# Side-chain changes in a minibinder against a bacterial Gfo/Idh/MocA family oxidoreductase

A tryptophan on the first strand of the target, a bacterial Gfo/Idh/MocA family oxidoreductase, marked the hydrophobic patch where an 84-residue minibinder rested its second helix. Nearby, the binder's first strand paired with a target strand through backbone hydrogen bonds. All structures and binding effects were computed rather than measured.

Target sequence: MTLRWGIIGCGDVAERKGGPAIWGVKGSELVAVMRRDATKAEDFARRHGARRWYTKAEELLADPEVNAVYVATPPYLHHHYTVKAAEAGKHVMCEKPMAMNVQQCREMITACKEKGVFFRK

Starting binder sequence: DDDDDVFFIILSMVGGEFRALVVKDNDDDDDDDDDEFAKEFYESFSEQIKKVIKEAKNSGDDDDDKLMIKLMKLAIKFFIEYFQ

The predicted pose of the binder on its target:
Amino acid sequence: MTLRWGIIGCGDVAERKGGPAIWGVKGSELVAVMRRDATKAEDFARRHGARRWYTKAEELLADPEVNAVYVATPPYLHHHYTVKAAEAGKHVMCEKPMAMNVQQCREMITACKEKGVFFRK
Amino acid sequence: DDDDDVFFIILSMVGGEFRALVVKDNDDDDDDDDDEFAKEFYESFSEQIKKVIKEAKNSGDDDDDKLMIKLMKLAIKFFIEYFQ
Repeated sequence: MTLRWGIIGCGDVAERKGGPAIWGVKGSELVAVMRRDATKAEDFARRHGARRWYTKAEELLADPEVNAVYVATPPYLHHHYTVKAAEAGKHVMCEKPMAMNVQQCREMITACKEKGVFFRK
Repeated sequence: DDDDDVFFIILSMVGGEFRALVVKDNDDDDDDDDDEFAKEFYESFSEQIKKVIKEAKNSGDDDDDKLMIKLMKLAIKFFIEYFQ
């Protein structure tokens, strides 16, 4: 299986942490990045070999080559983009903290319809 | 130091079902589900996570970025192997 990642929030955290993991594993590649600032999104894509860049998360989530999403926005946006990515049928990796409170964490899990097979607690 | 901290979450849809992989520094030792294959992958993944964290502590290198990259790589490798 090949993971084809889109990054929502391609900033400093993505460049220092999740990005290196995404392009450093065989079978995992970066194909798209999103950031509200078009200049920064394009620069990130050029520097790291992403095929496309977007300024709206919806455009990235509609990209048929993207099958996995790394959410590296500021924490207050983690819930919003994780839910949107899950609704679009994408695998999701989200930076810590998962959300700002317990209620948001429950909503993220409910939106993804978690089976609890791997983690009970 | 909080041993129950969640480092990141991988969420996926497999065969029309949602699944989650939560990466944290503690074991889950209560598992009475019927999914024996998923249990084996979780246990192997958990042991490798603990090994990576222990090695970072023993080396005295507290570079959080390097540790997180290693953990994320490990999670991505298991995700590729387990979910597809």

Each trial changed the template, meaning the best design up to that point.

## Trial 1: I69H+F83M

The interaction made by the I69H+F83M variant was predicted to lose much of the template's strength. Binder Ile69 had lain against target Lys17 and Pro20, while binder Phe83 had grazed target Met1. The variant could not be placed reliably. A polar histidine may have suited those aliphatic contacts poorly, but the changes were not separated.

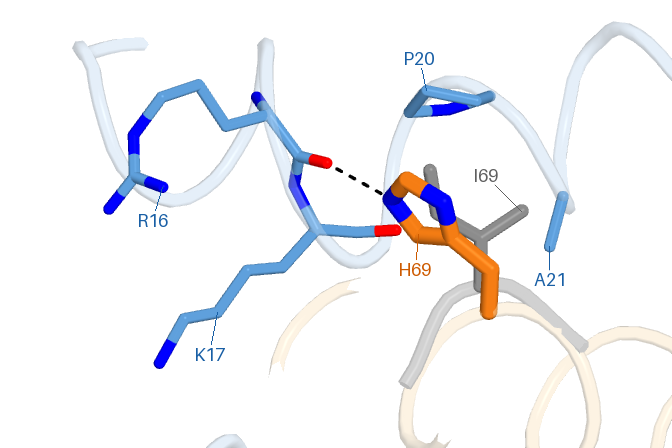
I69H beside target Arg16, Lys17, Pro20 and Ala21, with the old side chain gray, the new one orange and target residues blue. Throughout, dashed lines are the polar contacts of just the one model drawn; the text counts only contacts that most of the models share.

## Trial 2: F8Y+R19I+I76V

In predicted binding, the F8Y+R19I+I76V variant was severely impaired, and no dependable complex emerged. Binder Phe8 and Arg19 had made only marginal contact, whereas binder Ile76 had nestled among target Trp5, Ala21, Ile22 and Val25. Underfilling that hydrophobic patch with valine was one plausible cause.

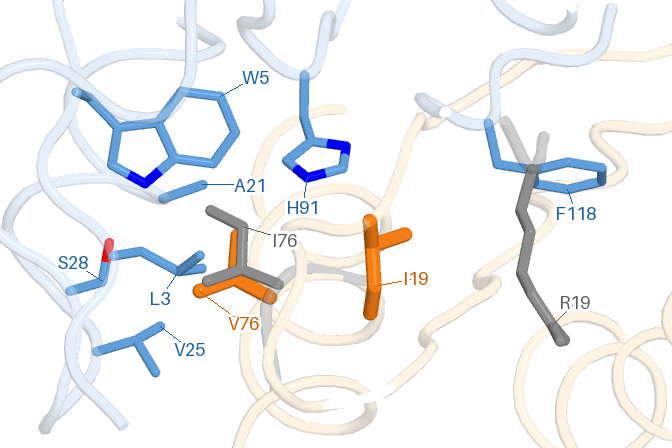
I76V and R19I with target residues including Trp5, Ala21, Val25 and Phe118.

## Trial 3: A38V+M72N+Q84I

Swapping in A38V+M72N+Q84I gave a weaker predicted binder, with an uncertain binding mode. Of the replaced residues, only Met72 on the second helix had reached the target, brushing a pocket that included its Tyr70 and Met93. A short, polar asparagine may have fitted poorly there.

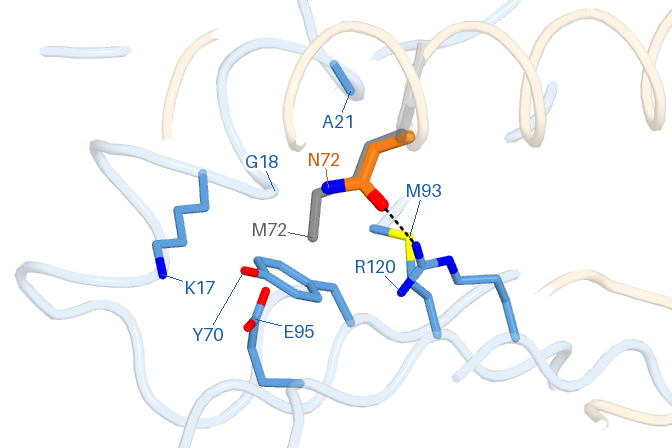
M72N with target residues including Lys17, Tyr70, Met93 and Glu95.

## Trial 4: F8V+D27K+F79I

For the F8V+D27K+F79I variant, the interface was predicted to bind better, and this design became the template. The binder shifted, bringing its Val8 against target Val92 and its Val6 against target Gly89, while its Phe7 backbone gained hydrogen bonds to target His91 and Val92. Binder Ile79 retained contact with target Leu3 and His91, and binder Lys27 had no stable partner. A small, strand-favoring valine may have eased strand pairing, although no change was isolated.

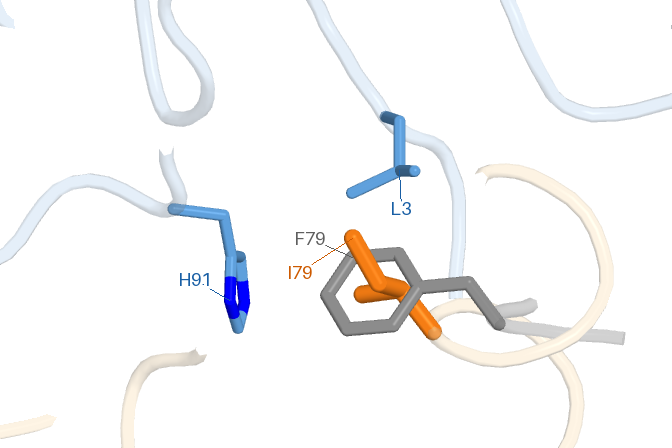
F79I beside target Leu3 and His91.

## Trial 5: N26V+D28G+I80L

The binder bearing N26V+D28G+I80L was expected to stick about as well as the template, which was retained. Binder Leu80 met target Leu3 and Gly27 as isoleucine had, and neither new loop residue engaged the target. Binder Lys57 approached the like-charged target Lys121 without an evident net cost.

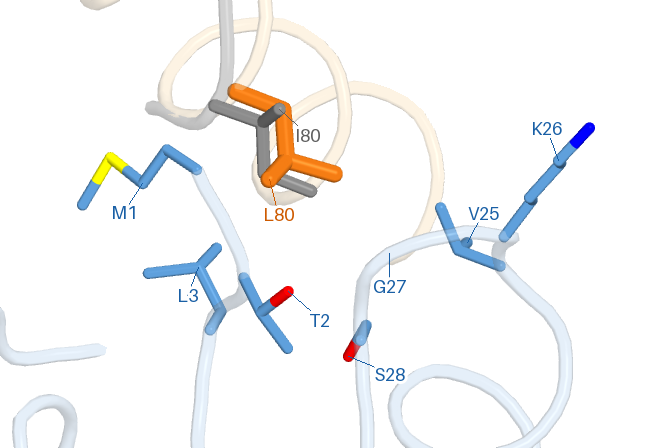
I80L with target residues including Leu3, Val25 and Gly27.

## Trial 6: I10V+D25V

The modelled interaction of the I10V+D25V variant gained strength, and both changes were carried forward. Binder Val10 preserved contacts with target Lys96 and Met100. On the second strand, binder Val25 met target Glu114, where aspartate had lacked a steady partner. Binder Asn26 added a backbone hydrogen bond to that glutamate, and binder Arg19 reached target Phe118. Removing a negative charge near an acidic residue may have helped, though either change could have contributed.

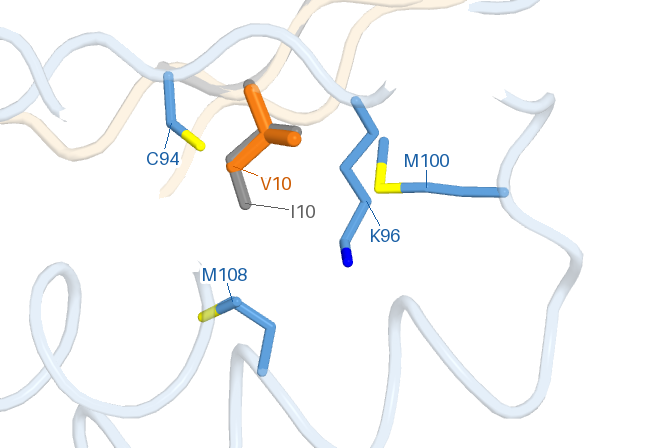
I10V beside target Cys94, Lys96, Met100 and Met108.

## Trial 7: V6S+E17W+A20I

Computed binding of the V6S+E17W+A20I variant was greatly impaired. Binder Ser6 lost valine's contacts with target Gly89, Lys90 and His91. The binder moved, its residue 20 switching backbone partners from target Phe119 to Val117 and its Phe18 losing a backbone bond to target Lys121. Disturbed strand pairing probably outweighed the new contact between binder Trp17 and target Gly116.

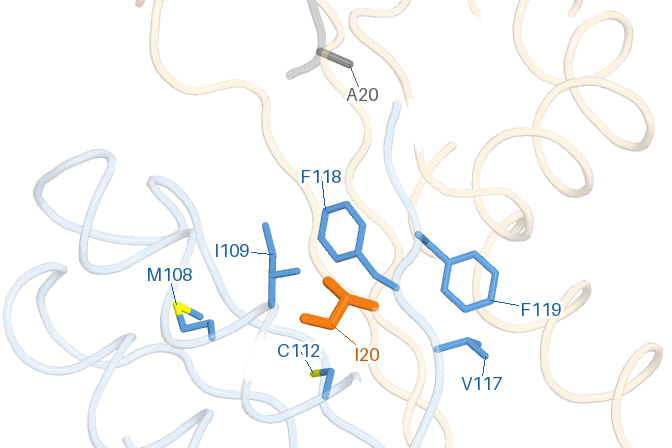
A20I near target Val117, Phe118 and Phe119, with the old binder overlaid on the new pose.

## Trial 8: L21E

Swapping in L21E produced a stronger predicted binder, which became the template. Binder Leu21 had rested against hydrophobic target residues including Met100, Ile109 and Phe118. Glutamate still touched target Met100 and Phe118, but also hydrogen-bonded to the Met100 backbone and formed a salt bridge with target Arg120. These polar bonds apparently outweighed the lost contacts, including those of binder Arg19 with target Ala99, Met100 and Phe118.

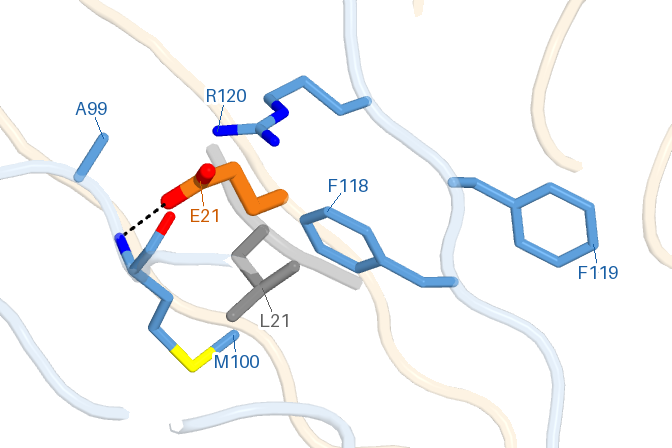
L21E near target Met100, Phe118 and Arg120, with the old binder overlaid on the new pose.

## Trial 9: V8M+S46E

For the V8M+S46E variant, the modelled interface bound far worse. Binder Val8 had fitted against target Val92 and Met108, whereas methionine reached target Thr82 in a shifted complex. Binder Glu46 lost serine's faint contact with target Lys121. The longer residue 8 may have displaced the strand, and new contacts with target Met93 and Phe119 did not compensate.

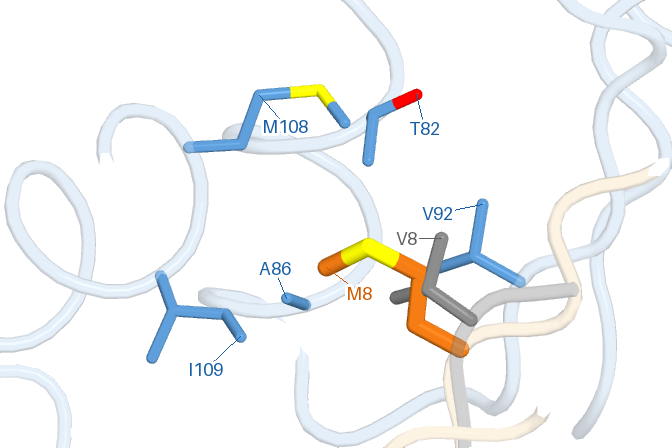
V8M with target residues including Thr82, Val92 and Met108.

## Trial 10: V23S+K24Y+A38F

The binder bearing V23S+K24Y+A38F was predicted to stick less well than the template. Binder residue 23 exchanged target Cys105, Ile109 and Phe118 for Cys112. Binder residue 24 lost its backbone bond to target Val117, and residue 38 on the first helix left target Phe119. Any of these losses could have mattered.

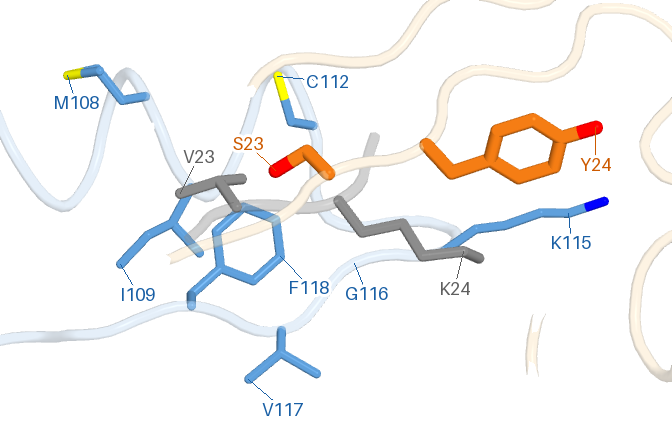
V23S and K24Y with target residues including Ile109, Cys112, Val117 and Phe118.

## Trial 11: D5H+V8F+I80W

The computed interaction of the D5H+V8F+I80W variant lost a great deal of strength. Binder Phe8 kept target Val92 but reached Thr82 and Ala86 instead of Met108. Binder Trp80 hydrogen-bonded to the target Met1 backbone but left target Leu3, while binder residue 5 stayed peripheral. Either large aromatic side chain may have been too bulky for its site.

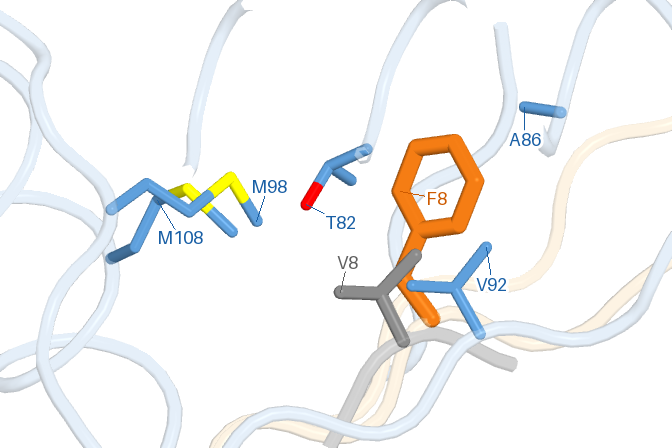
V8F with target residues including Thr82, Ala86, Val92 and Met108.

## Trial 12: D35K

In predicted binding, the D35K variant was impaired. Binder Asp35 on the first helix had touched target Val117, and lysine found no lasting partner. Binder Val8 and Val10 gained contacts, however, so the contacts did not fully explain the cost of reversing this charge.

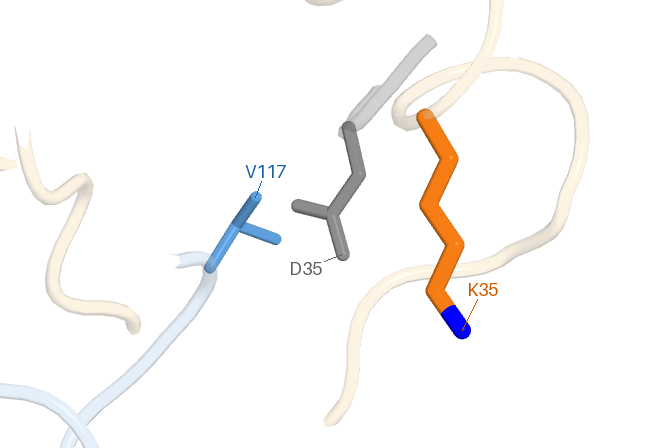
D35K beside target Val117.

## Trial 13: F83M

With F83M swapped in, the binder was predicted to end up weaker. Binder Phe83 had lain against target Met1 and His91, and methionine traded His91 for Leu3. A flat aromatic ring probably suited the histidine better than a flexible chain did.

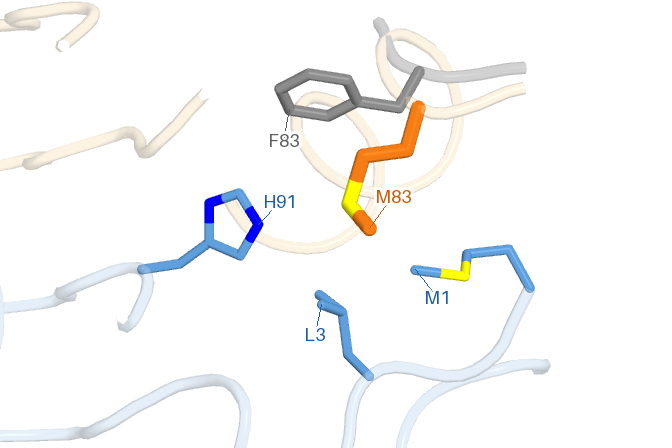
F83M beside target Met1, Leu3 and His91.

## Trial 14: I80M

For the I80M variant, the interface was expected to bind about the same, and the template was kept. Methionine preserved contact with target Leu3 and Gly27, as leucine had, suggesting that this site accepted several medium-sized hydrophobic shapes.

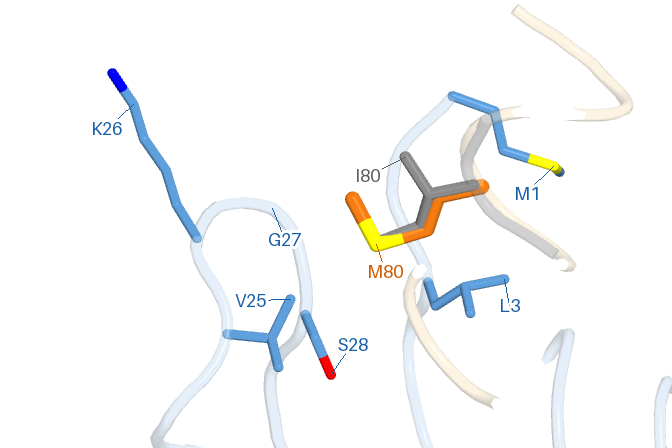
I80M with target residues including Leu3, Val25 and Gly27.

## Trial 15: V23S+K24Y

The binder bearing V23S+K24Y was modelled as sticking worse than the template. Binder Tyr24 kept the backbone bond to target Val117 and added packing against Val117 and Phe119. Binder Ser23 touched target Cys112 and Phe118 but lost Cys105 and Ile109. A small polar residue plausibly fitted this hydrophobic surface poorly, although tyrosine could not be excluded as the cause.

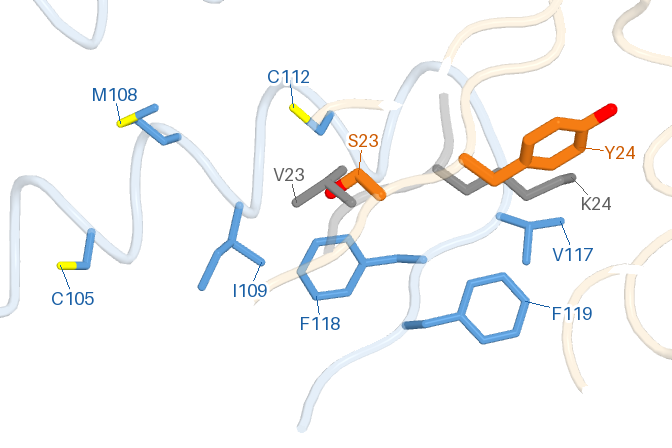
V23S and K24Y with target residues including Cys105, Ile109, Val117 and Phe119.

## Trial 16: F7L+M72Q

The interaction made by the F7L+M72Q variant was predicted to lose strength. Binder Leu7 preserved the backbone bonds to target His91 and Val92. Binder Gln72 hydrogen-bonded to the target Gly18 backbone and still touched Met93, but lost packing against target Lys17, Ala21, Tyr70 and Glu95. Together with the asparagine variant, this suggested a preference for a nonpolar residue.

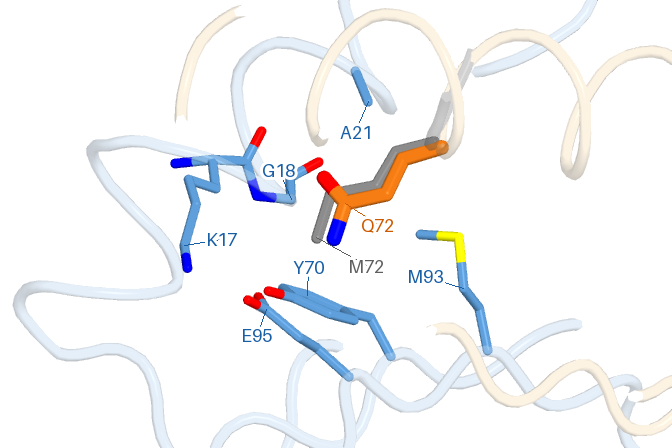
M72Q with target residues including Gly18, Ala21, Tyr70 and Met93.

## Trial 17: K24Y+A38F

Modelled binding of the K24Y+A38F variant was impaired. Binder Tyr24 kept its backbone bond to target Val117, and binder Phe38 touched target Phe119 as alanine had, so the contacts offered no explanation. Every variant containing K24Y fared worse, but that change was never tested alone.

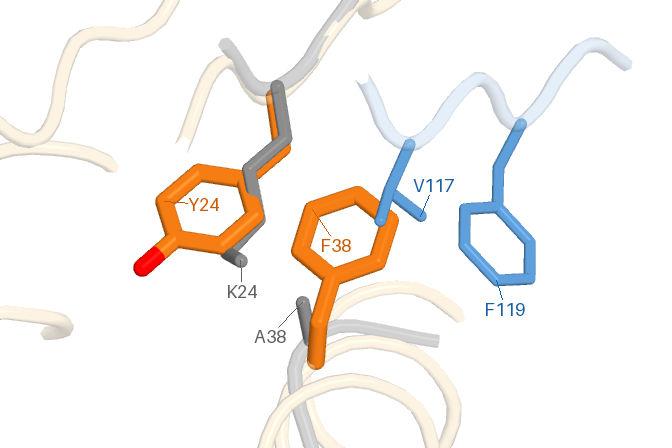
K24Y and A38F beside target Val117 and Phe119.

## Trial 18: K77R+I80V

Swapping in K77R+I80V left a weaker predicted binder. Binder Arg77 maintained lysine's contact with target Val25, while binder Val80 kept target Gly27 but no longer reached Leu3. Because leucine and methionine had been tolerated, valine's shorter reach was the likelier cause.

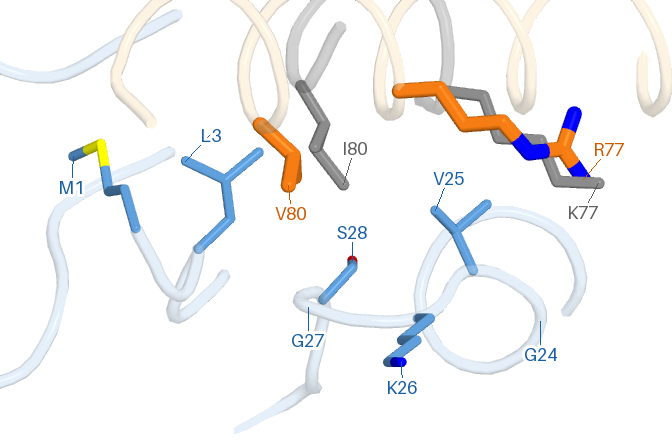
I80V and K77R with target residues including Leu3, Val25 and Gly27.

## Final design

The best design arose in trial 8 and carried F8V+I10V+L21E+D25V+D27K+F79I. It was predicted to bind far better than the starting binder, with a confidently modelled interface.

Final binder sequence: DDDDDVFVIVLSMVGGEFRAEVVKVNKDDDDDDDDEFAKEFYESFSEQIKKVIKEAKNSGDDDDDKLMIKLMKLAIKFIIEYFQ

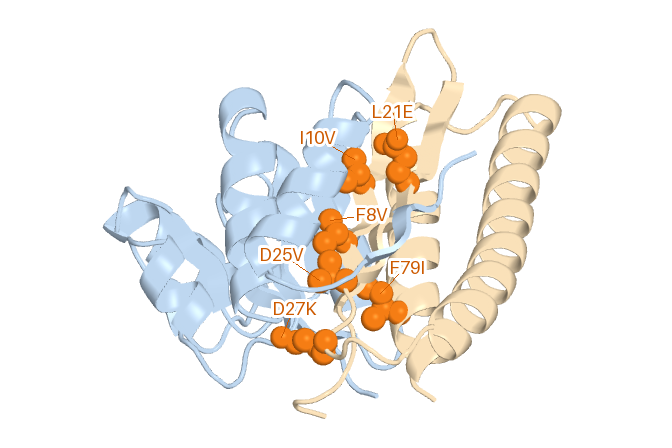
The final complex, with the target pale blue, the binder pale orange and side chains that differ from the start as orange spheres.

## What the target wanted from a binder

The predictions favored backbone pairing on two fronts: binder residues 7 to 11 along target His91 to Lys96, and binder residues 22 to 26 along target Lys115 to Phe119. The best design had compact valines at positions 6, 8, 10, 23 and 25. The only gain traced to a single change came from binder Glu21, which engaged target Arg120 and the Met100 backbone.

On the binder's second helix, the predictions favored nonpolar Ile69, Met72, Ile76 and Ile79 over the surface around target Trp5, with binder Asp65 pairing with target Arg16 and Lys17. Binder position 80 suited isoleucine, leucine or methionine, each able to reach target Leu3, and position 83 suited phenylalanine against target His91.

The predictions disfavored lysine at binder position 35 and methionine at 83. Less certainly, because the changes came in combinations, they disfavored bulky residues at 8 and 38, tyrosine at 24, polar residues at 6, 23, 69 and 72, valine at 76 or 80, and tryptophan at 80.